# Mutations in a nanobody against ribosomal protein bL21

The target was large ribosomal subunit protein bL21 from Katanobacteria.

Target sequence: MEYAVLQINEKQYIVEKDKEYKVDKLHSMEGEILTFDSVLLYVNGETVEIGKPFANLSINATVVKHARSPKVVGMVYKAKGHRRSYGHRQDYTVLKVTDFTHTT

Starting nanobody, numbered sequentially: QVQLVESGGGLVQAGGSLRLSCAASGRTSDIKLVGWFRQAPGKERESVAAINWVTGRTHYADSVKGRFTISRDNSKNTVYLQMNSLKPEDTAVYYCAARTEYGVYSLHEFDYWGQGTQVTVSS

A model of the two together, with the target as the first chain:
């Protein structure tokens, strides 16, 4: 089992090769290959590399799409007063993790 | 806030060398990643090199690998780009940029930009 803990901005994500993940919105273009070098932990079977502060690993991922989570409406538009529907949606980016590459 | 000032650009013949500098000021303790980017006339801005401010790890565009070297001097809050074996296709305005969050190397994710320095490589 091969996985890593990747820090993107203020959040950490547990990621595996060839899988997709929703992350907080990035501004990178769809189809762009991103390189991440903020890997806090790497695990491959019995091998564990703890970052000091970061492991010697880069992670490549492709931007699959930008999207917004389904809306959960906390307020509704009333017939009188015409208040707009309020909901908190989170913009997110879907990344497909493609490669773990050890660096020297 | 972070301010970046590039210097070291100029005119050079093909095969020559230049060293660009990027001096950072302001809240420099917030910097996590510094990159060099370039934009040739009529083309989109593209990545050249980057350095992780915490680890010193470097990244290079394939077109400049083996010719360019990014480095830093932590005591001076300065990042350098040593450009060797310059080619006419390296002609561009070179920009320094900084990111104050961890993680991603992409020109679209950089928050602070310098004004640029012109590099012209004559044949």
């Amino acid at each position: 089992m091969e996985y890593a803990v990747l820090q993107i901005n203020e959040k950490q994500y547990i990621v595996e090769k060839d899988k997709e993940y929703k992350v907080d919105k990035l501004h990178s273009m769809e189809g762009e290959i991103l390189t991440f070098d903020s890997v806090l932990l790497y695990v491959n079977g019995e091998t564990v590399e703890i970052g000091k502060p970061f492991a010697n690993l880069s992670i490549n991922a492709t931007v699959v799409k930008h999207a917004r989570s389904p809306k959960v409406v906390g307020m509704v538009y009333k017939a009188k007063g015409h208040r707009r529907s309020y909901g908190h949606r989170q913009d997110y980016t879907v990344l497909k993790v493609t490669d773990f590459t050890h660096t020297t | 806030q972070v301010q970046l000032v590039e210097s070291g650009g100029g005119l050079v013949q093909a095969g020559g060398s230049l060293r660009l500098s990027c001096a950072a000021s302001g809240r420099t303790s917030d910097i996590k990643l510094v990159g060099w980017f370039r934009q040739a006339p009529g083309k989109e801005r593209e990545s050249v090199a980057a350095i992780n401010w915490v680890t010193g790890r470097t990244h290079y565009a394939d077109s400049v690998k083996g010719r360019f070297t990014i480095s830093r001097d932590n005591s001076k809050n300065t990042v350098y780009l040593q450009m060797n074996s310059l080619k006419p296709e390296d002609t561009a305005v070179y920009y320094c940029a900084a990111r104050t969050e961890y993680g991603v190397y992409s020109l679209h994710e950089f928050d602070y930009w310098g004004q640029g320095t012109q590099v012209t490589v004559s044949s």

All structures and binding effects described here were computed, not measured.

## N52T+G103T

N52T+G103T caused a large loss of predicted affinity. Asn52 in the binder's CDR2 and the backbone of Gly103 in CDR3 had both hydrogen-bonded to target Asp37. Branched threonines may have disturbed either bond, but the variant had no reliable pose.

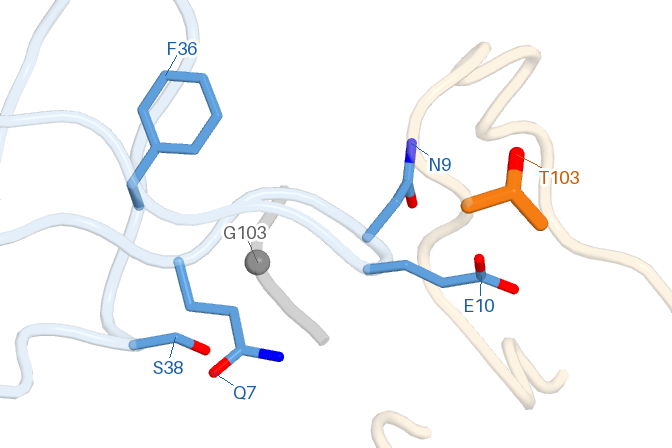
G103T overlaid on the earlier pose near target Gln7, Asn9 and Phe36, with the old side chain gray, the new orange and target residues blue. Each close-up shows one of several predicted models, with close polar atoms joined by dashes; the discussion ignores those that don't recur across predictions.

## N52D+E109S

Relative to the starting design, N52D+E109S made a much poorer predicted binder, with no dependable pose. Aspartate at binder position 52 would face the like charge of target Asp37. Serine probably lacked the reach of binder Glu109, which had hydrogen-bonded to target His27 and Ser28.

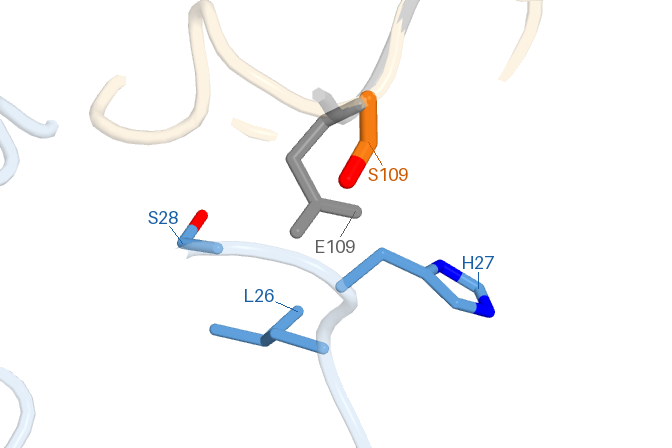
E109S overlaid on the earlier pose near target Leu26, His27 and Ser28.

## T100D+Y105R

Predicted binding after T100D+Y105R deteriorated sharply. Binder Thr100 had made no steady contact, while Tyr105 had paired backbones with target Thr35. Two new charges may have unsettled CDR3, although no trustworthy pose emerged to show it.

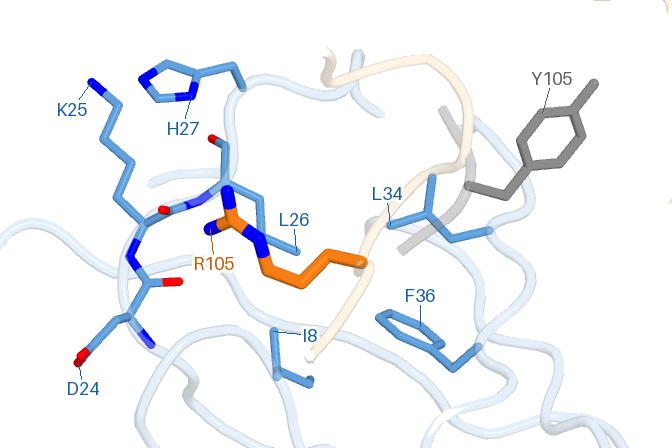
Y105R overlaid on the earlier pose near target Leu26, Leu34 and Phe36.

## Y102F+H108G

With Y102F+H108G, predicted affinity was gained, and this variant became the working design. Binder Phe102, lacking tyrosine's hydroxyl, still lay against target Ser38 and Phe54 and formed a backbone hydrogen bond with Asn9. Gly108 gave up histidine's packing on target residues 27 to 29.

Elsewhere, binder Val104 reached target Leu26, while Val54 lost its contact with target Phe54 and Tyr105 its bond to target Thr35. The loop may have settled more favorably, but neither mutation could be credited alone.

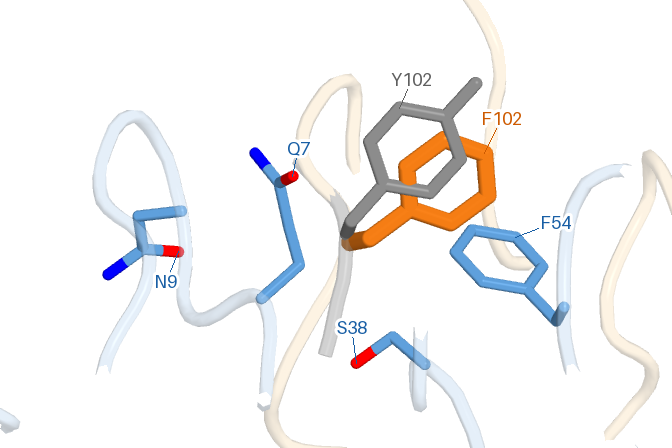
Y102F beside target Gln7, Asn9, Ser38 and Phe54.

## E101T+S106G

E101T+S106G made the nanobody a poorer predicted binder than the working design. Threonine removed the charge of binder Glu101, which had sat near target Glu10, while glycine removed the hydrogen bonds from Ser106 to target Ser28 and Glu32. With the pose uncertain, the cause remained unresolved.

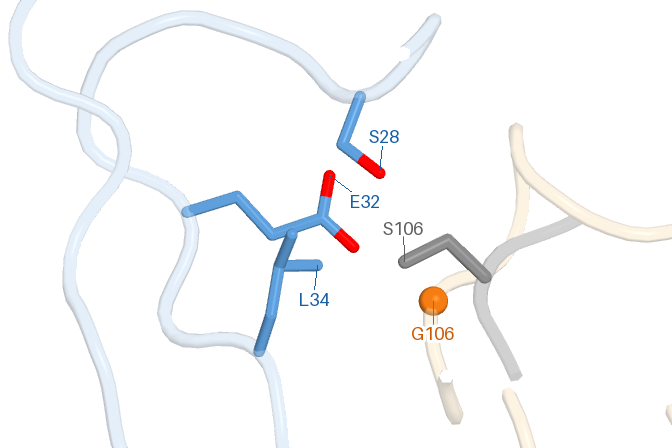
S106G beside target Ser28, Glu32 and Leu34.

## E101T+V104G

Modelled binding after E101T+V104G improved, and both mutations were carried forward. Binder Thr101 kept glutamate's packing on target Asn9 and added a hydrogen bond, plausibly also easing repulsion from Glu10. Binder Val104 had rested on target Leu26, Leu34 and Phe36, whereas glycine only grazed Thr35 and Phe36. Since E101T had also appeared in the preceding variant, its value seemed to depend on its partner.

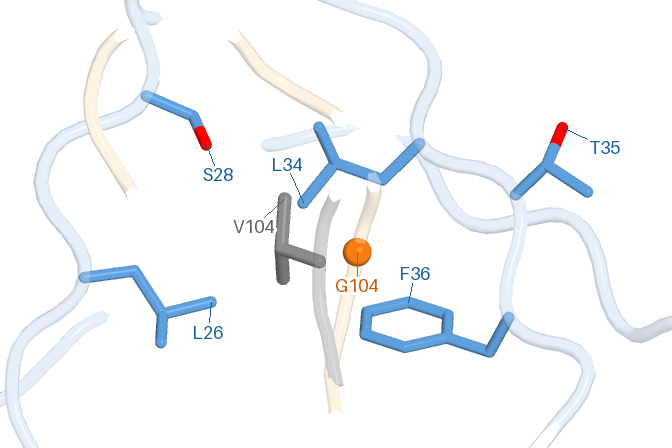
V104G beside target Leu26, Leu34, Thr35 and Phe36.

## G103R+G108R

As a result of G103R+G108R, much predicted affinity was lost, along with any clear pose. Binder Gly103 now lay lightly against target Gln7, Ile8, Thr35, Phe36 and Ser38, and Gly108 brushed His27. Long, charged arginines may have crowded either site.

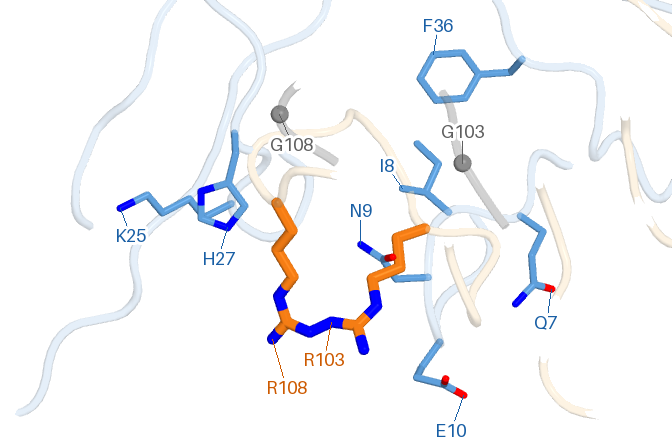
G103R and G108R overlaid on the earlier pose near target Gln7, Ile8, His27 and Phe36.

## N52Q+G103V

Against the working design, N52Q+G103V gave a far weaker predicted binder that could not be placed reliably. Glutamine lengthened the binder amide that met target Asp37, possibly spoiling its geometry. Valine added branching where glycine had approached the target closely.

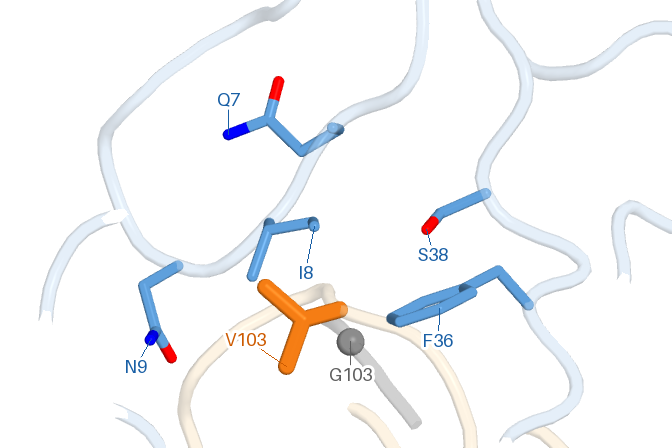
G103V overlaid on the earlier pose near target Gln7, Ile8, Phe36 and Ser38.

## F102Y+E109S

Computed binding after F102Y+E109S worsened greatly, and the pose was uncertain. Binder residue 102 regained the hydroxyl it had carried at the start, near target Ser38 and Phe54. Shortening Glu109 again probably sacrificed hydrogen bonds to the backbone of target His27 and Ser28.

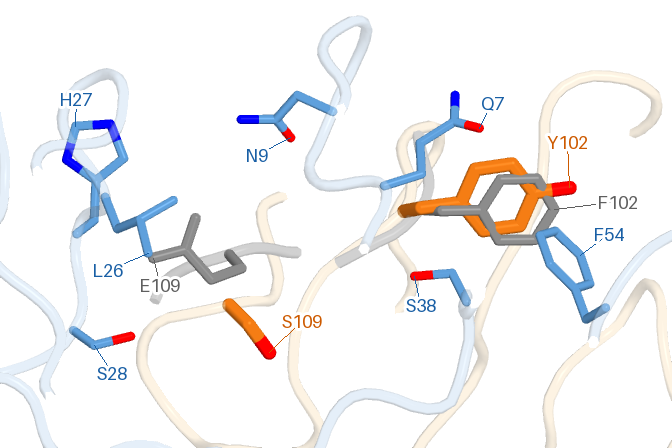
F102Y and E109S beside target His27, Ser28, Ser38 and Phe54.

## F102L+Y105Q

F102L+Y105Q cost much of the predicted affinity and left no credible pose. Binder Phe102 had packed on target Gln7, Ser38 and Phe54, while Tyr105 by now lay against Asp37 and hydrogen-bonded to it. Neither replacement offered a flat aromatic face, which may have mattered at either site.

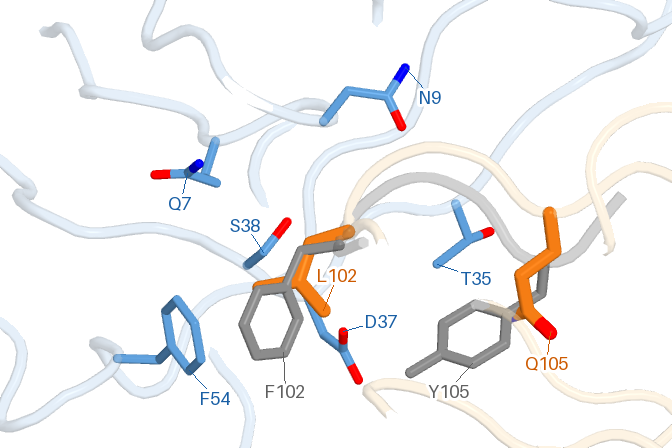
F102L and Y105Q overlaid on the earlier pose near target Asp37, Ser38 and Phe54.

## F102L+G103Y

Compared with the working design, F102L+G103Y was predicted to bind far more poorly. The pair effectively moved the binder's aromatic ring one position along, from beside target Phe54 into glycine's close quarters near Ile8. Crowding was plausible, though no firm pose confirmed it.

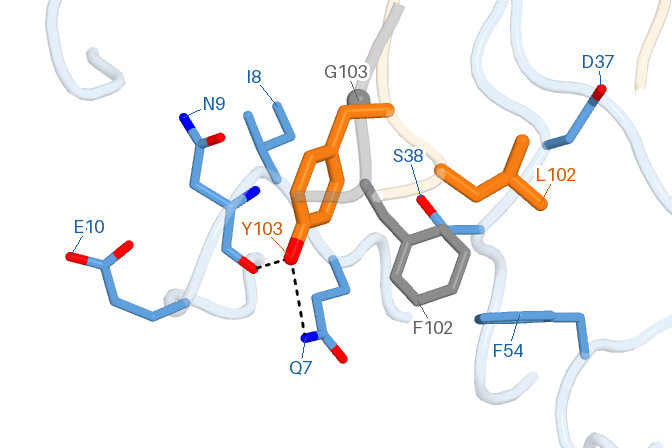
F102L and G103Y beside target Gln7, Ile8, Ser38 and Phe54.

## T101P+G108N

Expected binding after T101P+G108N declined steeply, with no reliable pose. Proline removed the binder hydroxyl available to target Asn9 and restricted the backbone, while asparagine added bulk near target His27. Either could have reshaped CDR3.

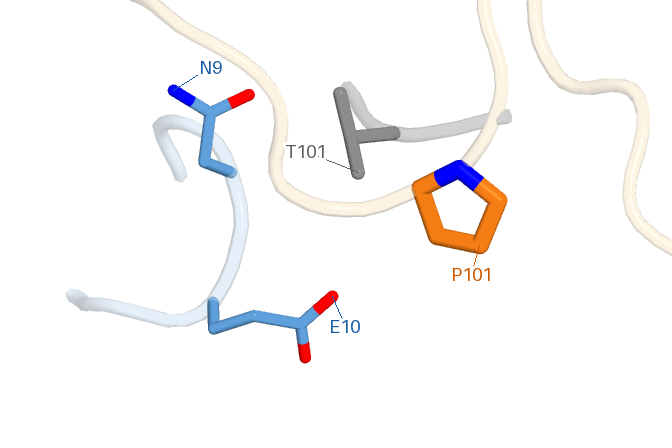
T101P overlaid on the earlier pose near target Asn9 and Glu10.

## L33G+S106G

L33G+S106G brought a large gain in predicted affinity and became the working design. Binder position 33, in CDR1, made no steady target contact before or after. Gly106 traded serine's hydrogen bonds to target Ser28 and Glu32 for glancing contact. Meanwhile, binder His59 gained packing on target Thr35, and Tyr105 recovered its backbone bond to that residue.

The smaller residues may have let the binder settle against this target strand. S106G had fared worse in an earlier combination, so the benefit could not be assigned to it alone.

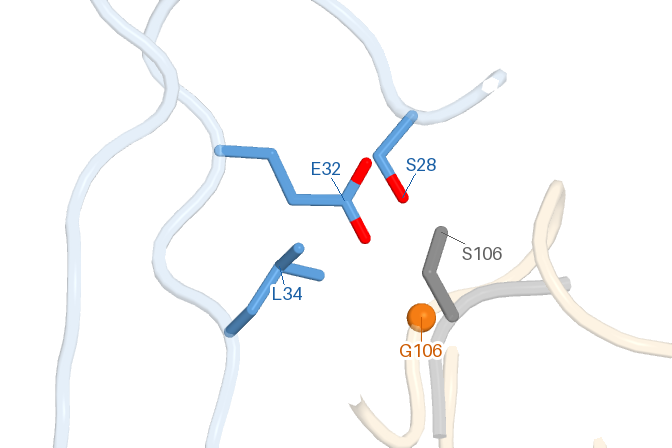
S106G beside target Ser28, Glu32 and Leu34.

## R57K+Y105H

R57K+Y105H made the nanobody a much poorer predicted binder, without a dependable pose. Binder Arg57 had packed on and hydrogen-bonded to target Thr103, and Tyr105 had engaged Thr35 and Asp37. Lysine kept the charge and histidine a ring, but these shorter substitutes may have missed their partners.

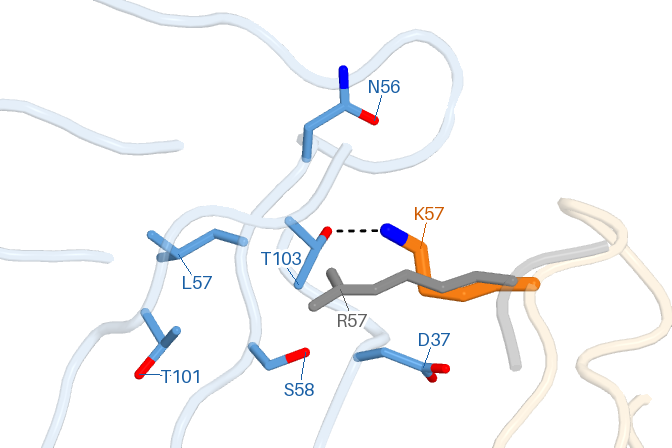
R57K beside target Asp37, Asn56 and Thr103.

## T101N+F102Y

Modelled binding after T101N+F102Y deteriorated markedly. Binder Asn101 scarcely reached target Asn9, losing threonine's hydrogen bond. Binder Arg99 also lost its bond to Asn9, and His59 its packing on target Thr35. Tyr102 kept the ring's contacts, added target Gln7 and, like Gly103, gained a bond from its backbone to Asn9. These gains apparently failed to offset the losses.

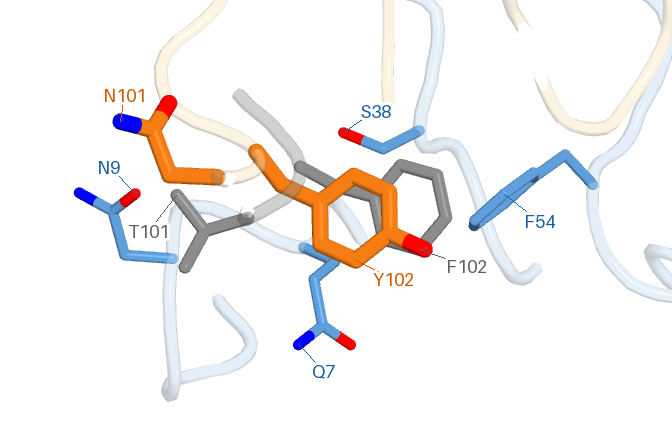
F102Y and T101N beside target Gln7, Asn9, Ser38 and Phe54.

## H59N+G104T

With H59N+G104T, predicted affinity fell substantially. Binder Asn59 only skimmed target Thr35, forfeiting histidine's packing and its hydrogen bond to Asp37. Binder Thr104 packed on target Leu34 and Phe36 and bonded to the Thr35 backbone, while Tyr105 lost its own bond there. Filling the space left by glycine may have displaced a more useful pairing, although the change at position 59 could equally have been responsible.

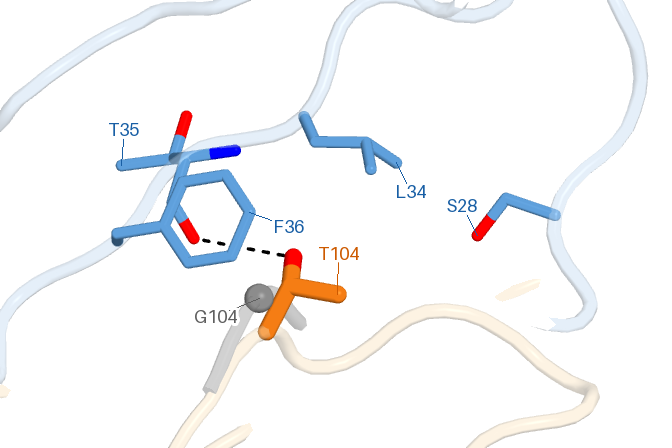
G104T beside target Leu34, Thr35 and Phe36.

## G103L+Y105F

Relative to the working design, G103L+Y105F was a far poorer predicted binder, and its pose was unresolved. Leucine added bulk at binder position 103, as had every unfavorable substitution there. Phenylalanine kept the ring of Tyr105 but lacked the hydroxyl to bond with target Asp37.

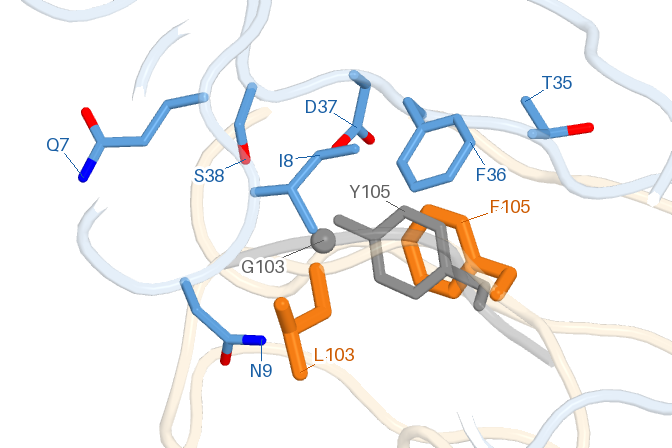
Y105F and G103L overlaid on the earlier pose near target Ile8, Phe36 and Asp37.

## G104F+Y105E

Computed binding after G104F+Y105E dropped sharply, with no convincing pose. Phenylalanine may have crowded target Thr35 and Phe36, while glutamate at binder position 105 would replace a hydrogen-bond donor with a charge repelled by target Asp37.

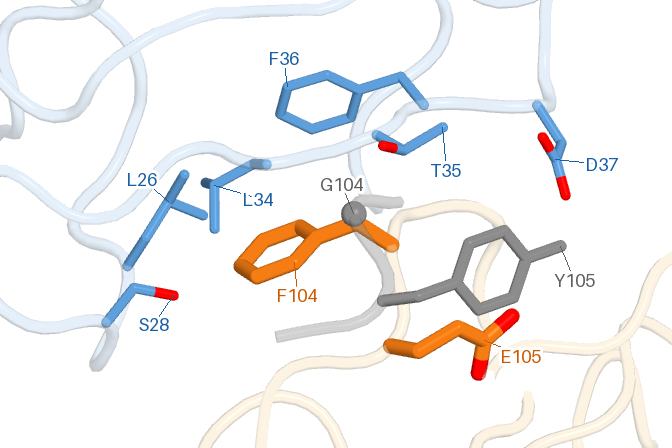
G104F and Y105E overlaid on the earlier pose near target Thr35, Phe36 and Asp37.

## What the predictions favored

The best design carried L33G+E101T+Y102F+V104G+S106G+H108G. It had a confidently modelled interface and was predicted to bind far better than the starting nanobody.

Final sequence: QVQLVESGGGLVQAGGSLRLSCAASGRTSDIKGVGWFRQAPGKERESVAAINWVTGRTHYADSVKGRFTISRDNSKNTVYLQMNSLKPEDTAVYYCAARTTFGGYGLGEFDYWGQGTQVTVSS

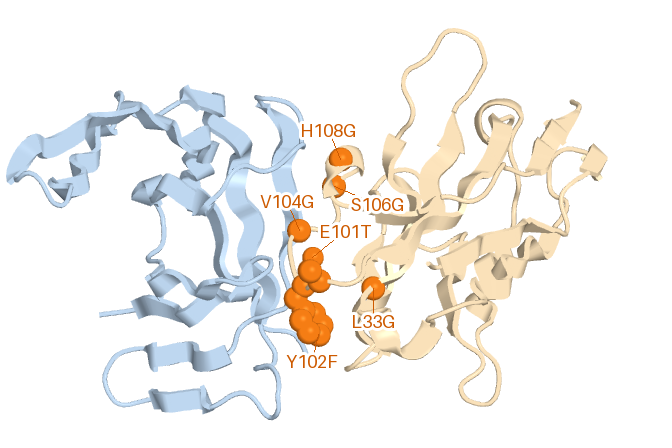
The final complex, with the target pale blue, the binder pale orange and side chains differing from the start shown as orange spheres.

The predictions favored neutral hydrogen-bond donors around target Asp37, supplied by binder Asn52, His59 and Tyr105, with the last also pairing backbones with target Thr35. Target Asn9 was best met by binder Arg99, the small, polar Thr101 and the backbone of Phe102. That phenylalanine and binder Val54 and Thr55 covered target Phe54. At the edges, long polar side chains were retained, with binder Arg57 reaching target Thr103 and Glu109 reaching His27 and Ser28.

Between these anchors, the predictions favored little bulk, with glycine at binder positions 103, 104, 106 and 108, as well as at 33 away from the target. They disfavored any side chain tried at 103, acidic residues facing target Asp37, replacement of Asn52 or Tyr105, and shortening of Glu109. Because every mutation was tested in a pair, these preferences applied most securely to the combinations modelled.